A tryptophan, lying in a loop near a group of arginines, marked the site on this target, a PPOX class probable F420-dependent enzyme from Actinomycetota.

The target sequence was: MPEPLSAEVRELLARPNPAVIATVRPDGSPVSVATWYLLDGDRILVNMDEGRRRLEWLRQDPRVSLTALAEGDWYTHVSVQGRVVEWRDDEDLADIDRLSRHYGGGAYPNRERRRVSAWIEVEHVHGWGRVAARG

The starting design, a 66-residue minibinder, was: SAAEIEKQRRRHLYMAVYLLEEAGPDSKDISPELRSAMRRDFAEIMARGGTLEALRAFVEKYAKKV

Co-folded model of the target and the binder:
């Protein structure tokens, strides 16, 4: 049940915005944290260290919500609800490097730890301000 | 230029916040002591205005530990 992204939402999501991702623990509790994300075609790429408990949680319950806020204008934001549909071991660190160049201007510094990429399929989109959508 | 300095400051701020999250409470590989040190250092940096020089030093100190 993917939802298409409007041009306005795509433009917002294409920027290195402050973002929060929410995931579900095995007991059903929500956990939300700041994150980097990357719009990758119609999907959202996130990447995390293999030692994060969040990986185990997402493998048991792939549902996510991600909110990206326009830098300096939190009244312009978009929330995406969806689920992880693809996983990849980031063995050459190429995926975290894409995110790091986008947000931090260069390759990711830690080359010693293993990382995992997840692609989120977008099921629902809700925008506010310049990117408002009726759902 | 002032614009370039602010751009570099923002880049380092985004990296610093990402590293803090990598050291978050759901990490199995990060000691509570490292997490506490990172949080304290970051809070002090931001209380003093979050300068590029301080954020750069933070990233250099912690990036390869998380």
């Amino acid at each position: 049940m993917p939802e298409p992204l409007s041009a306005e939402v795509r433009e917002l999501l294409a920027r290195p915005n402050p973002a929060v991702i929410a995931t579900v623990r095995p007991d059903g509790s929500p956990v939300s944290v700041a994150t980097w994300y990357l719009l990758d075609g119609d999907r959202i790429l996130v990447n995390m260290d293999e030692g994060r408990r969040r990986l185990e949680w997402l493998r048991q319950d792939p549902r996510v919500s991600l909110t990206a806020l326009a830098e300096g204008d939190w009244y312009t934001h978009v929330s995406v609800q969806g689920r992880v549909v693809e996983w990849r071991d980031d063995e050459d660190l190429a995926d975290i490097d894409r995110l790091s160049r986008h947000y931090g201007g260069g390759a990711y510094p830690n080359r010693e730890r293993r990382r995992v990429s997840a692609w989120i399929e977008v099921e629902h989109v809700h925008g506010w301000g310049r990117v408002a959508a009726r759902g | 230029s002032a614009a370039e300095i602010e751009k570099q400051r923002r880049r380092h701020l985004y990296m610093a916040v990402y590293l803090l999250e990598e050291a978050g409470p759901d990490s199995k590989d990060i000691s509570p002591e490292l997490r506490s040190a990172m949080r304290r250092d970051f809070a002090e940096i931001m209380a003093r205005g979050g300068t590029l020089e301080a954020l750069r030093a933070f990233v250099e100190k912690y990036a390869k530990k998380v």

All structures and binding outcomes here were computed predictions, not measurements. The binder's first helix lay against the target's Trp36 and Tyr108, the following loop ran beside target Asp49 to Arg54, and the C-terminal end reached target Pro109 and Asn110. Each mutant was made from the working design, the best one so far.

E21K and D26N removed two binder carboxylates, each salt-bridged to the target's Arg52 and Arg54. The mutant was predicted to come out behind the starting design. Lys21 touched target Val33 and Thr35 but brought a positive charge near Arg54, while Asn26 lay against target Arg53 and Trp57. Lost charge pairing was a likely cost, though neither mutation was isolated.

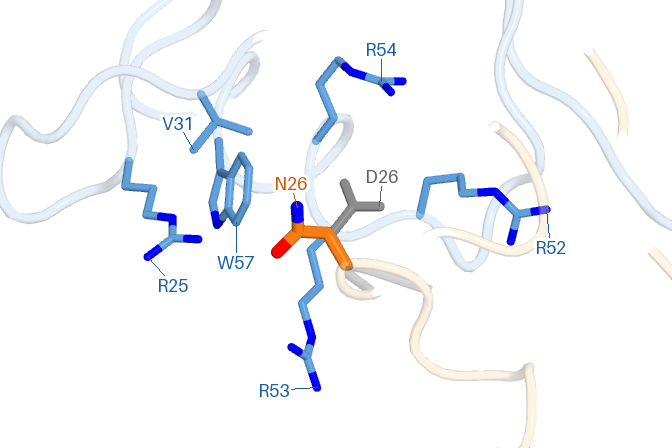
D26N is shown with target Arg52, Arg53, Arg54 and Trp57, the old side chain gray, the new one orange and target residues blue. Each close-up shows one of several predicted models, with close polar atoms joined by dashes; some don't hold up in repeat predictions, and the text doesn't count them.

E21Q and K28Q put amides in place of the same glutamate and of binder Lys28, which rested on target Gly51 and Arg53. The computed outcome was a loss in binding. Gln28 hydrogen-bonded to target Glu56, and Gln21 touched target Val33 and Ala34, apparently too little to repay the missing salt bridges.

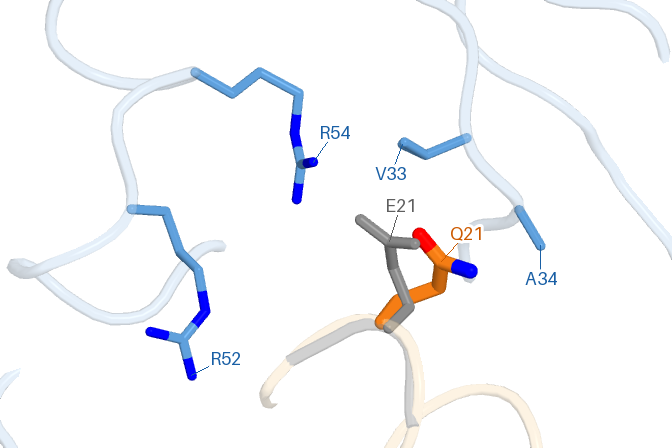
E21Q is shown with target Val33, Ala34, Arg52 and Arg54.

V66A shortened the binder's terminal residue, whose backbone hydrogen-bonded to target Asn110. Predicted binding declined sharply. The mutant could not be placed reliably on the target, and a backbone contact did not explain such sensitivity to the side chain.

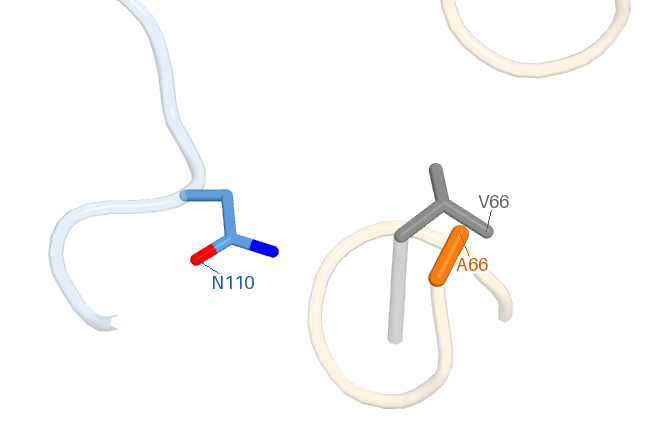
V66A appears beside target Asn110.

E21Q alone neutralized the binder glutamate that touched target Val33 and paired with Arg52 and Arg54. This mutant was expected to trail the working design. Gln21 kept the backbone hydrogen bond to Arg52 but neither salt bridge, and binder Asp26 lost its bond to the Arg54 backbone. Giving up the charge seemed costly when nothing compensated.

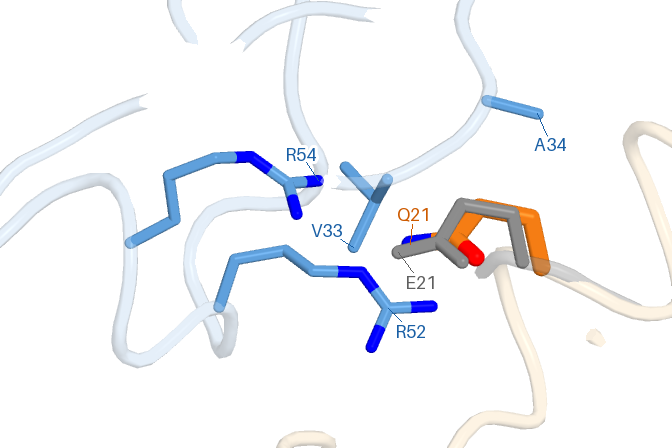
E21Q appears among target Val33, Ala34, Arg52 and Arg54.

R10Q and E21L replaced binder residues salt-bridged to target Glu71 and to target Arg52 and Arg54, respectively. The modelled result was a large loss, with no dependable bound structure. Removing ion pairs at two points along the helix may have left it poorly anchored.

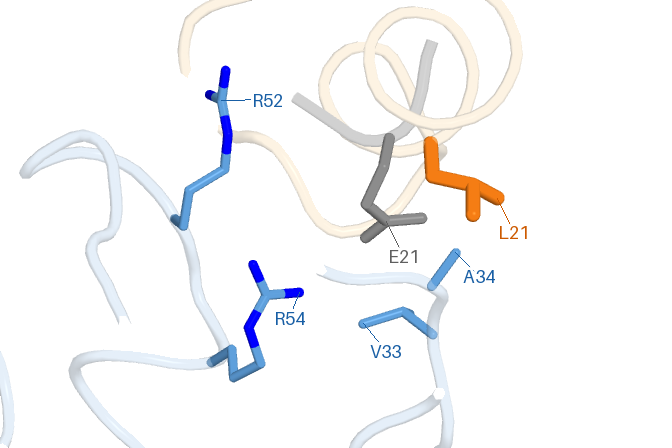
E21L is drawn with target Val33, Ala34, Arg52 and Arg54.

Y18D replaced a binder ring that nestled against target Trp36, Ile96 and Tyr108 and hydrogen-bonded to Arg115 and the Asn47 backbone. Predicted binding fell steeply, and no credible complex emerged. A short carboxylate probably could neither fill this hydrophobic space nor repay the cost of shedding its water.

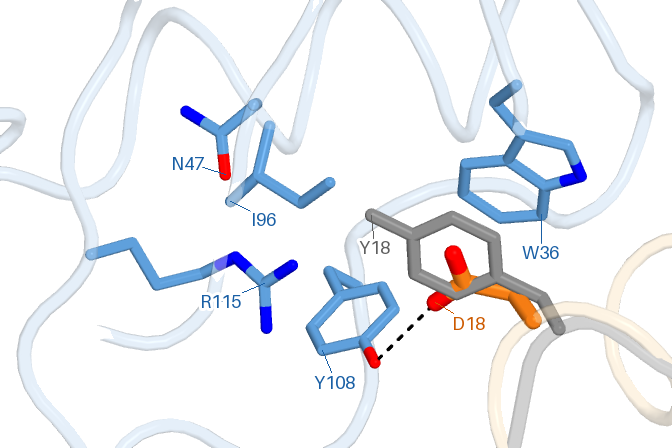
Y18D is shown with target Trp36, Asn47, Ile96, Tyr108 and Arg115.

R11T and E22K altered binder Arg11, which lay over target Gly104 and Gly105, and Glu22, which paired with target Arg52 and Arg115. The mutant was predicted to finish far behind, and its placement was uncertain. Lysine between two arginines was plausibly repelled, although R11T may have contributed.

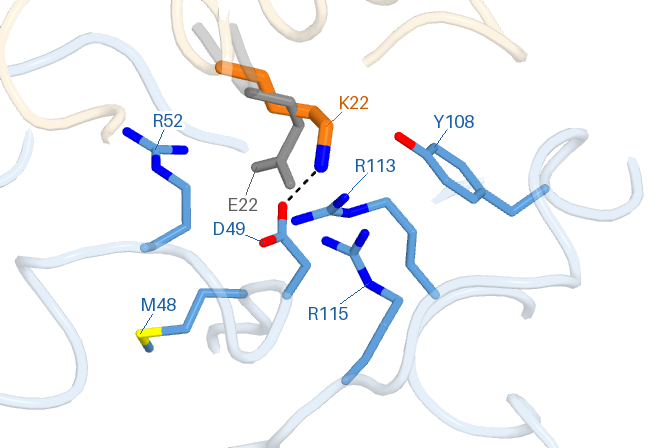
E22K appears with target Asp49, Arg52, Arg113 and Arg115.

K28E and K65G removed two binder lysines, the first against target Gly51 and Arg53, the second only grazing target Asn110. The computed outcome was a heavy loss, without a trustworthy bound arrangement. The old contacts offered no clear cause, though glycine may have loosened the end of the binder's third helix.

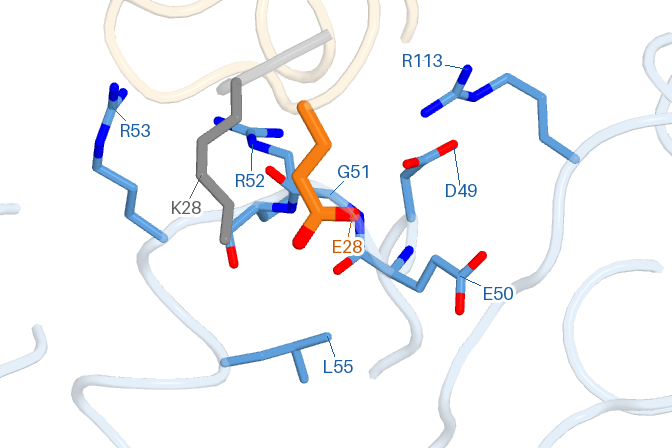
K28E, laid onto the earlier design's pose, is shown with target Glu50, Gly51, Arg52 and Arg53.

D29N neutralized a binder aspartate that formed a salt bridge with target Arg113 but sat close to target Asp49. Predicted binding improved, and the mutant became the working design. Asn29 hydrogen-bonded to Asp49 and, through its backbone, to Arg113; elsewhere, binder Leu19 met target Tyr108 and binder Lys28 paired with target Glu56. Turning a repulsion into a hydrogen bond probably helped, at least in this version of the loop.

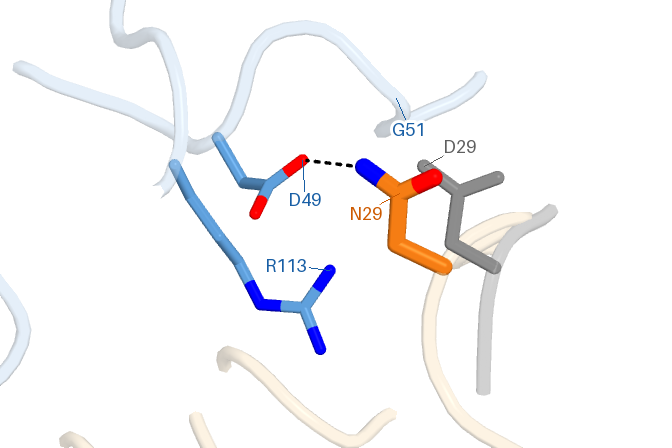
D29N is drawn with target Asp49, Gly51 and Arg113.

Y14H shrank a binder ring that touched target Pro18, Glu71 and Tyr103. The mutant came out about level in the prediction and was not kept. His14 preserved a hydrogen bond to Glu71, touched target Pro16 and bonded to the Tyr103 backbone, apparently an even exchange.

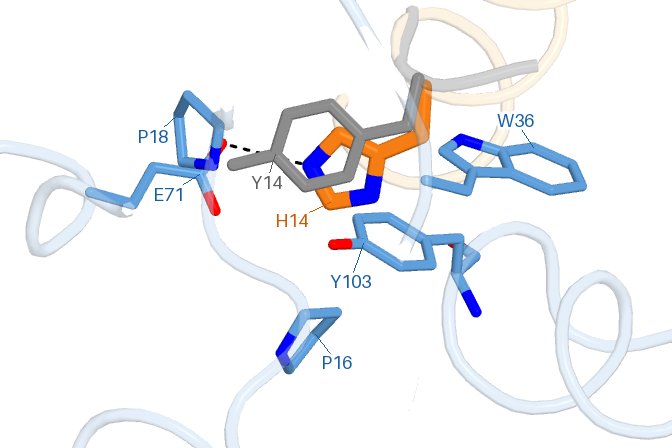
Y14H appears with target Pro16, Pro18, Trp36, Glu71 and Tyr103.

S27N and A63G changed binder Ser27, in faint contact with target Gly51 and Arg52, and Ala63, which rested on target Pro109. The predicted outcome was an improvement, and both were carried forward. Asn27 settled against target Asp49 and Arg52, whereas Gly63 only brushed the surface. Fuller packing by the loop was a plausible reason, but the two effects were not separated.

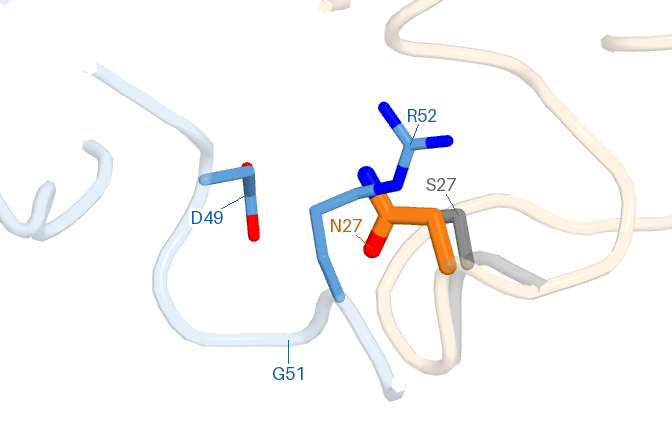
S27N is shown with target Asp49, Gly51 and Arg52.

E22H and V66A replaced the binder glutamate bridging target Arg52 and Arg115 and the terminal valine, by then only loosely in contact. Modelled binding declined greatly. His22 hydrogen-bonded to target Asp49 but formed no salt bridges, and the Ala66 backbone bonded to target Asn110. The lost ion pairs were a likely cause, yet V66A had already been damaging alone.

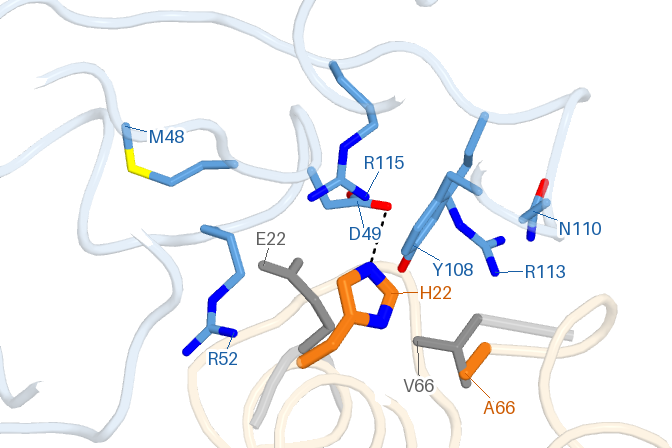
E22H and V66A appear with target Asp49, Arg52, Asn110 and Arg115.

L19W and N29R enlarged binder Leu19, which touched target Tyr108, and Asn29, then hydrogen-bonded to target Asp49, Glu50 and Arg113. The mutant was expected to fall far behind the working design. Trp19 added contact with target Pro109, and Arg29 paired with Glu50 but approached the positive Arg113. Binder Met15 lost Pro109, suggesting that added bulk or repulsion disturbed the existing fit.

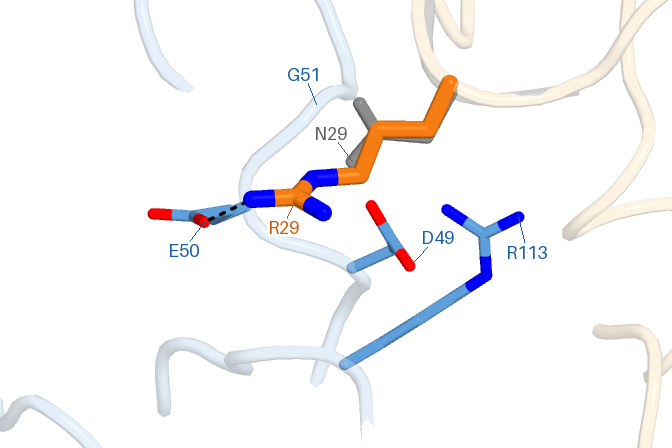
N29R is drawn with target Asp49, Glu50, Gly51 and Arg113.

Y18F and E21S removed the binder hydroxyl that bonded to target Asn47 and Arg115, and the carboxylate paired with target Arg52 and Arg54. The computed result was a gain, and both entered the working design. Phe18 retained the packing against target Trp36, Ile96 and Tyr108, while Ser21 hydrogen-bonded to the backbone of target Ala34. That bond, unseen with lysine or glutamine, may have offset the lost charge, or the less polar ring may have supplied the benefit.

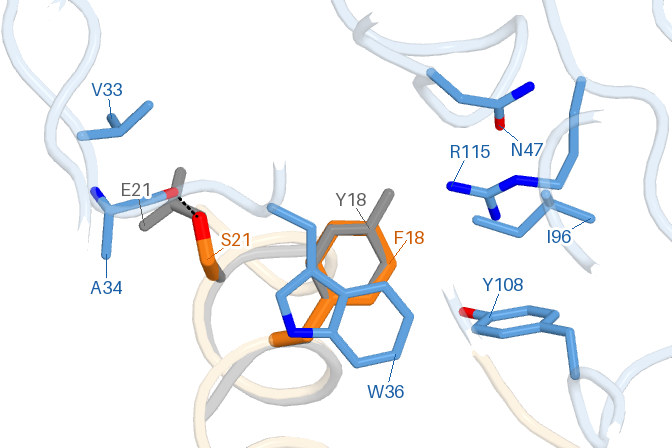
Y18F and E21S are shown with target Ala34, Trp36, Asn47, Ile96, Tyr108 and Arg115.

R11E and M15F changed binder Arg11, over target Gly104 and Gly105, and Met15, against target Trp36, Tyr108 and Pro109. Predicted binding held roughly steady, and neither was adopted. Glu11 kept only Gly104, while Phe15 retained methionine's partners and picked up Gly105, so much the same surface seemed to be covered.

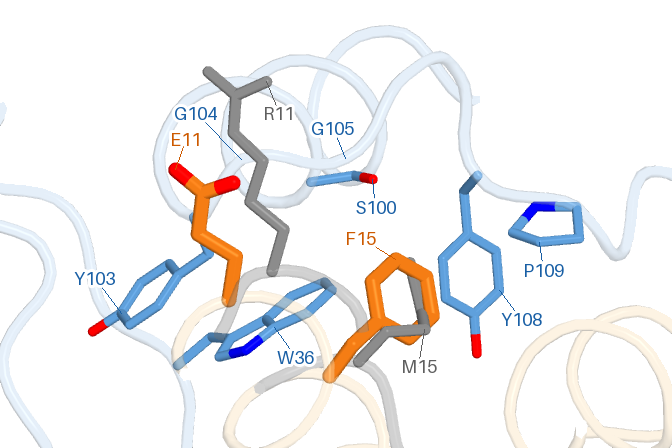
M15F and R11E appear with target Trp36, Gly104, Gly105, Tyr108 and Pro109.

M15F and E22W combined the same methionine replacement with removal of the binder's salt bridges from position 22 to target Arg52 and Arg115. The mutant was predicted to lag far behind. Phe15 preserved its position's packing, but Trp22 lay against target Trp36 and Tyr108, and binder Tyr14 lost its backbone bond to Trp36. Since M15F had been tolerated alongside R11E, E22W was the likelier cause.

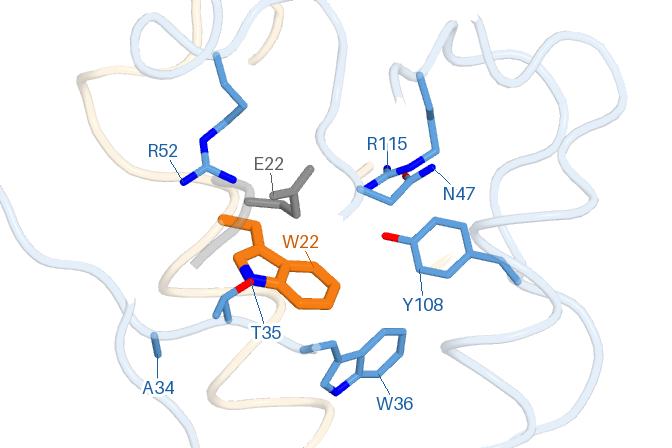
E22W is drawn with target Trp36, Arg52, Tyr108 and Arg115.

N29D restored the original aspartate where binder Asn29 hydrogen-bonded to target Asp49 and Glu50. The predicted outcome was essentially no change, and asparagine stayed. Asp29 again faced the like charge of Asp49, but binder Asn27 now hydrogen-bonded to that residue. This neighbor, absent when D29N helped, may have cushioned the reversal.

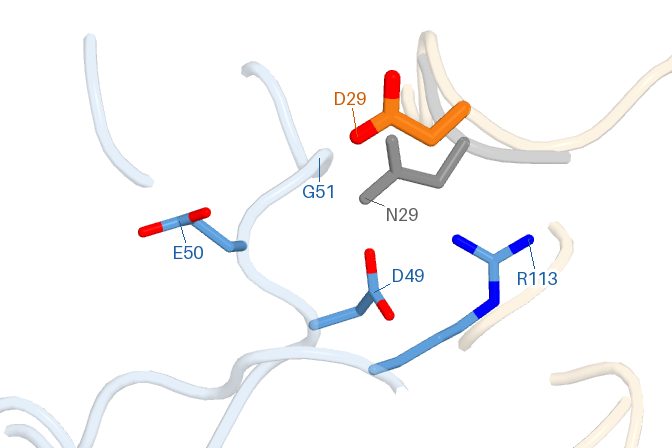
N29D is shown with target Asp49, Glu50, Gly51 and Arg113.

The best design carried Y18F, E21S, S27N, D29N and A63G. It had a confidently modelled interface and was predicted to bind far better than the start.

Its sequence was: SAAEIEKQRRRHLYMAVFLLSEAGPDNKNISPELRSAMRRDFAEIMARGGTLEALRAFVEKYGKKV

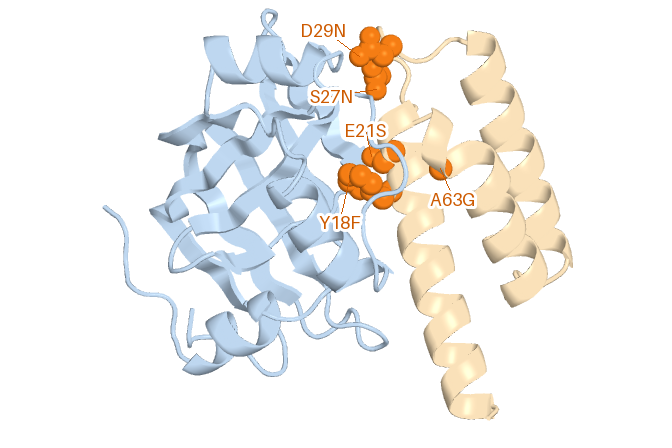
The final complex is shown with the target pale blue, the binder pale orange and side chains differing from the start as orange spheres.

The predictions favored a binder with a hydrophobic center: an aromatic ring at position 18 against the target's Trp36, Ile96 and Tyr108, supported by nonpolar side chains at 15 and 19. Beside it they favored glutamate at 22, between target Arg52 and Arg115; every mutant lacking it fared much worse, although each carried a second mutation. Position 21 suited glutamate or, together with Phe18, a serine reaching the target's backbone. In the binder's loop, Asp26 paired with target Arg52, and neutral amides at 27 and 29 suited the surface around target Asp49. Binder Arg10 and either tyrosine or histidine at 14 engaged target Glu71.

The predictions disfavored a carboxylate at binder position 18, glutamine at 21 and trimming Val66 to alanine. On the weaker evidence of paired mutations, they also argued against placing positive charges beside the target's arginines or crowding the hydrophobic center with tryptophan.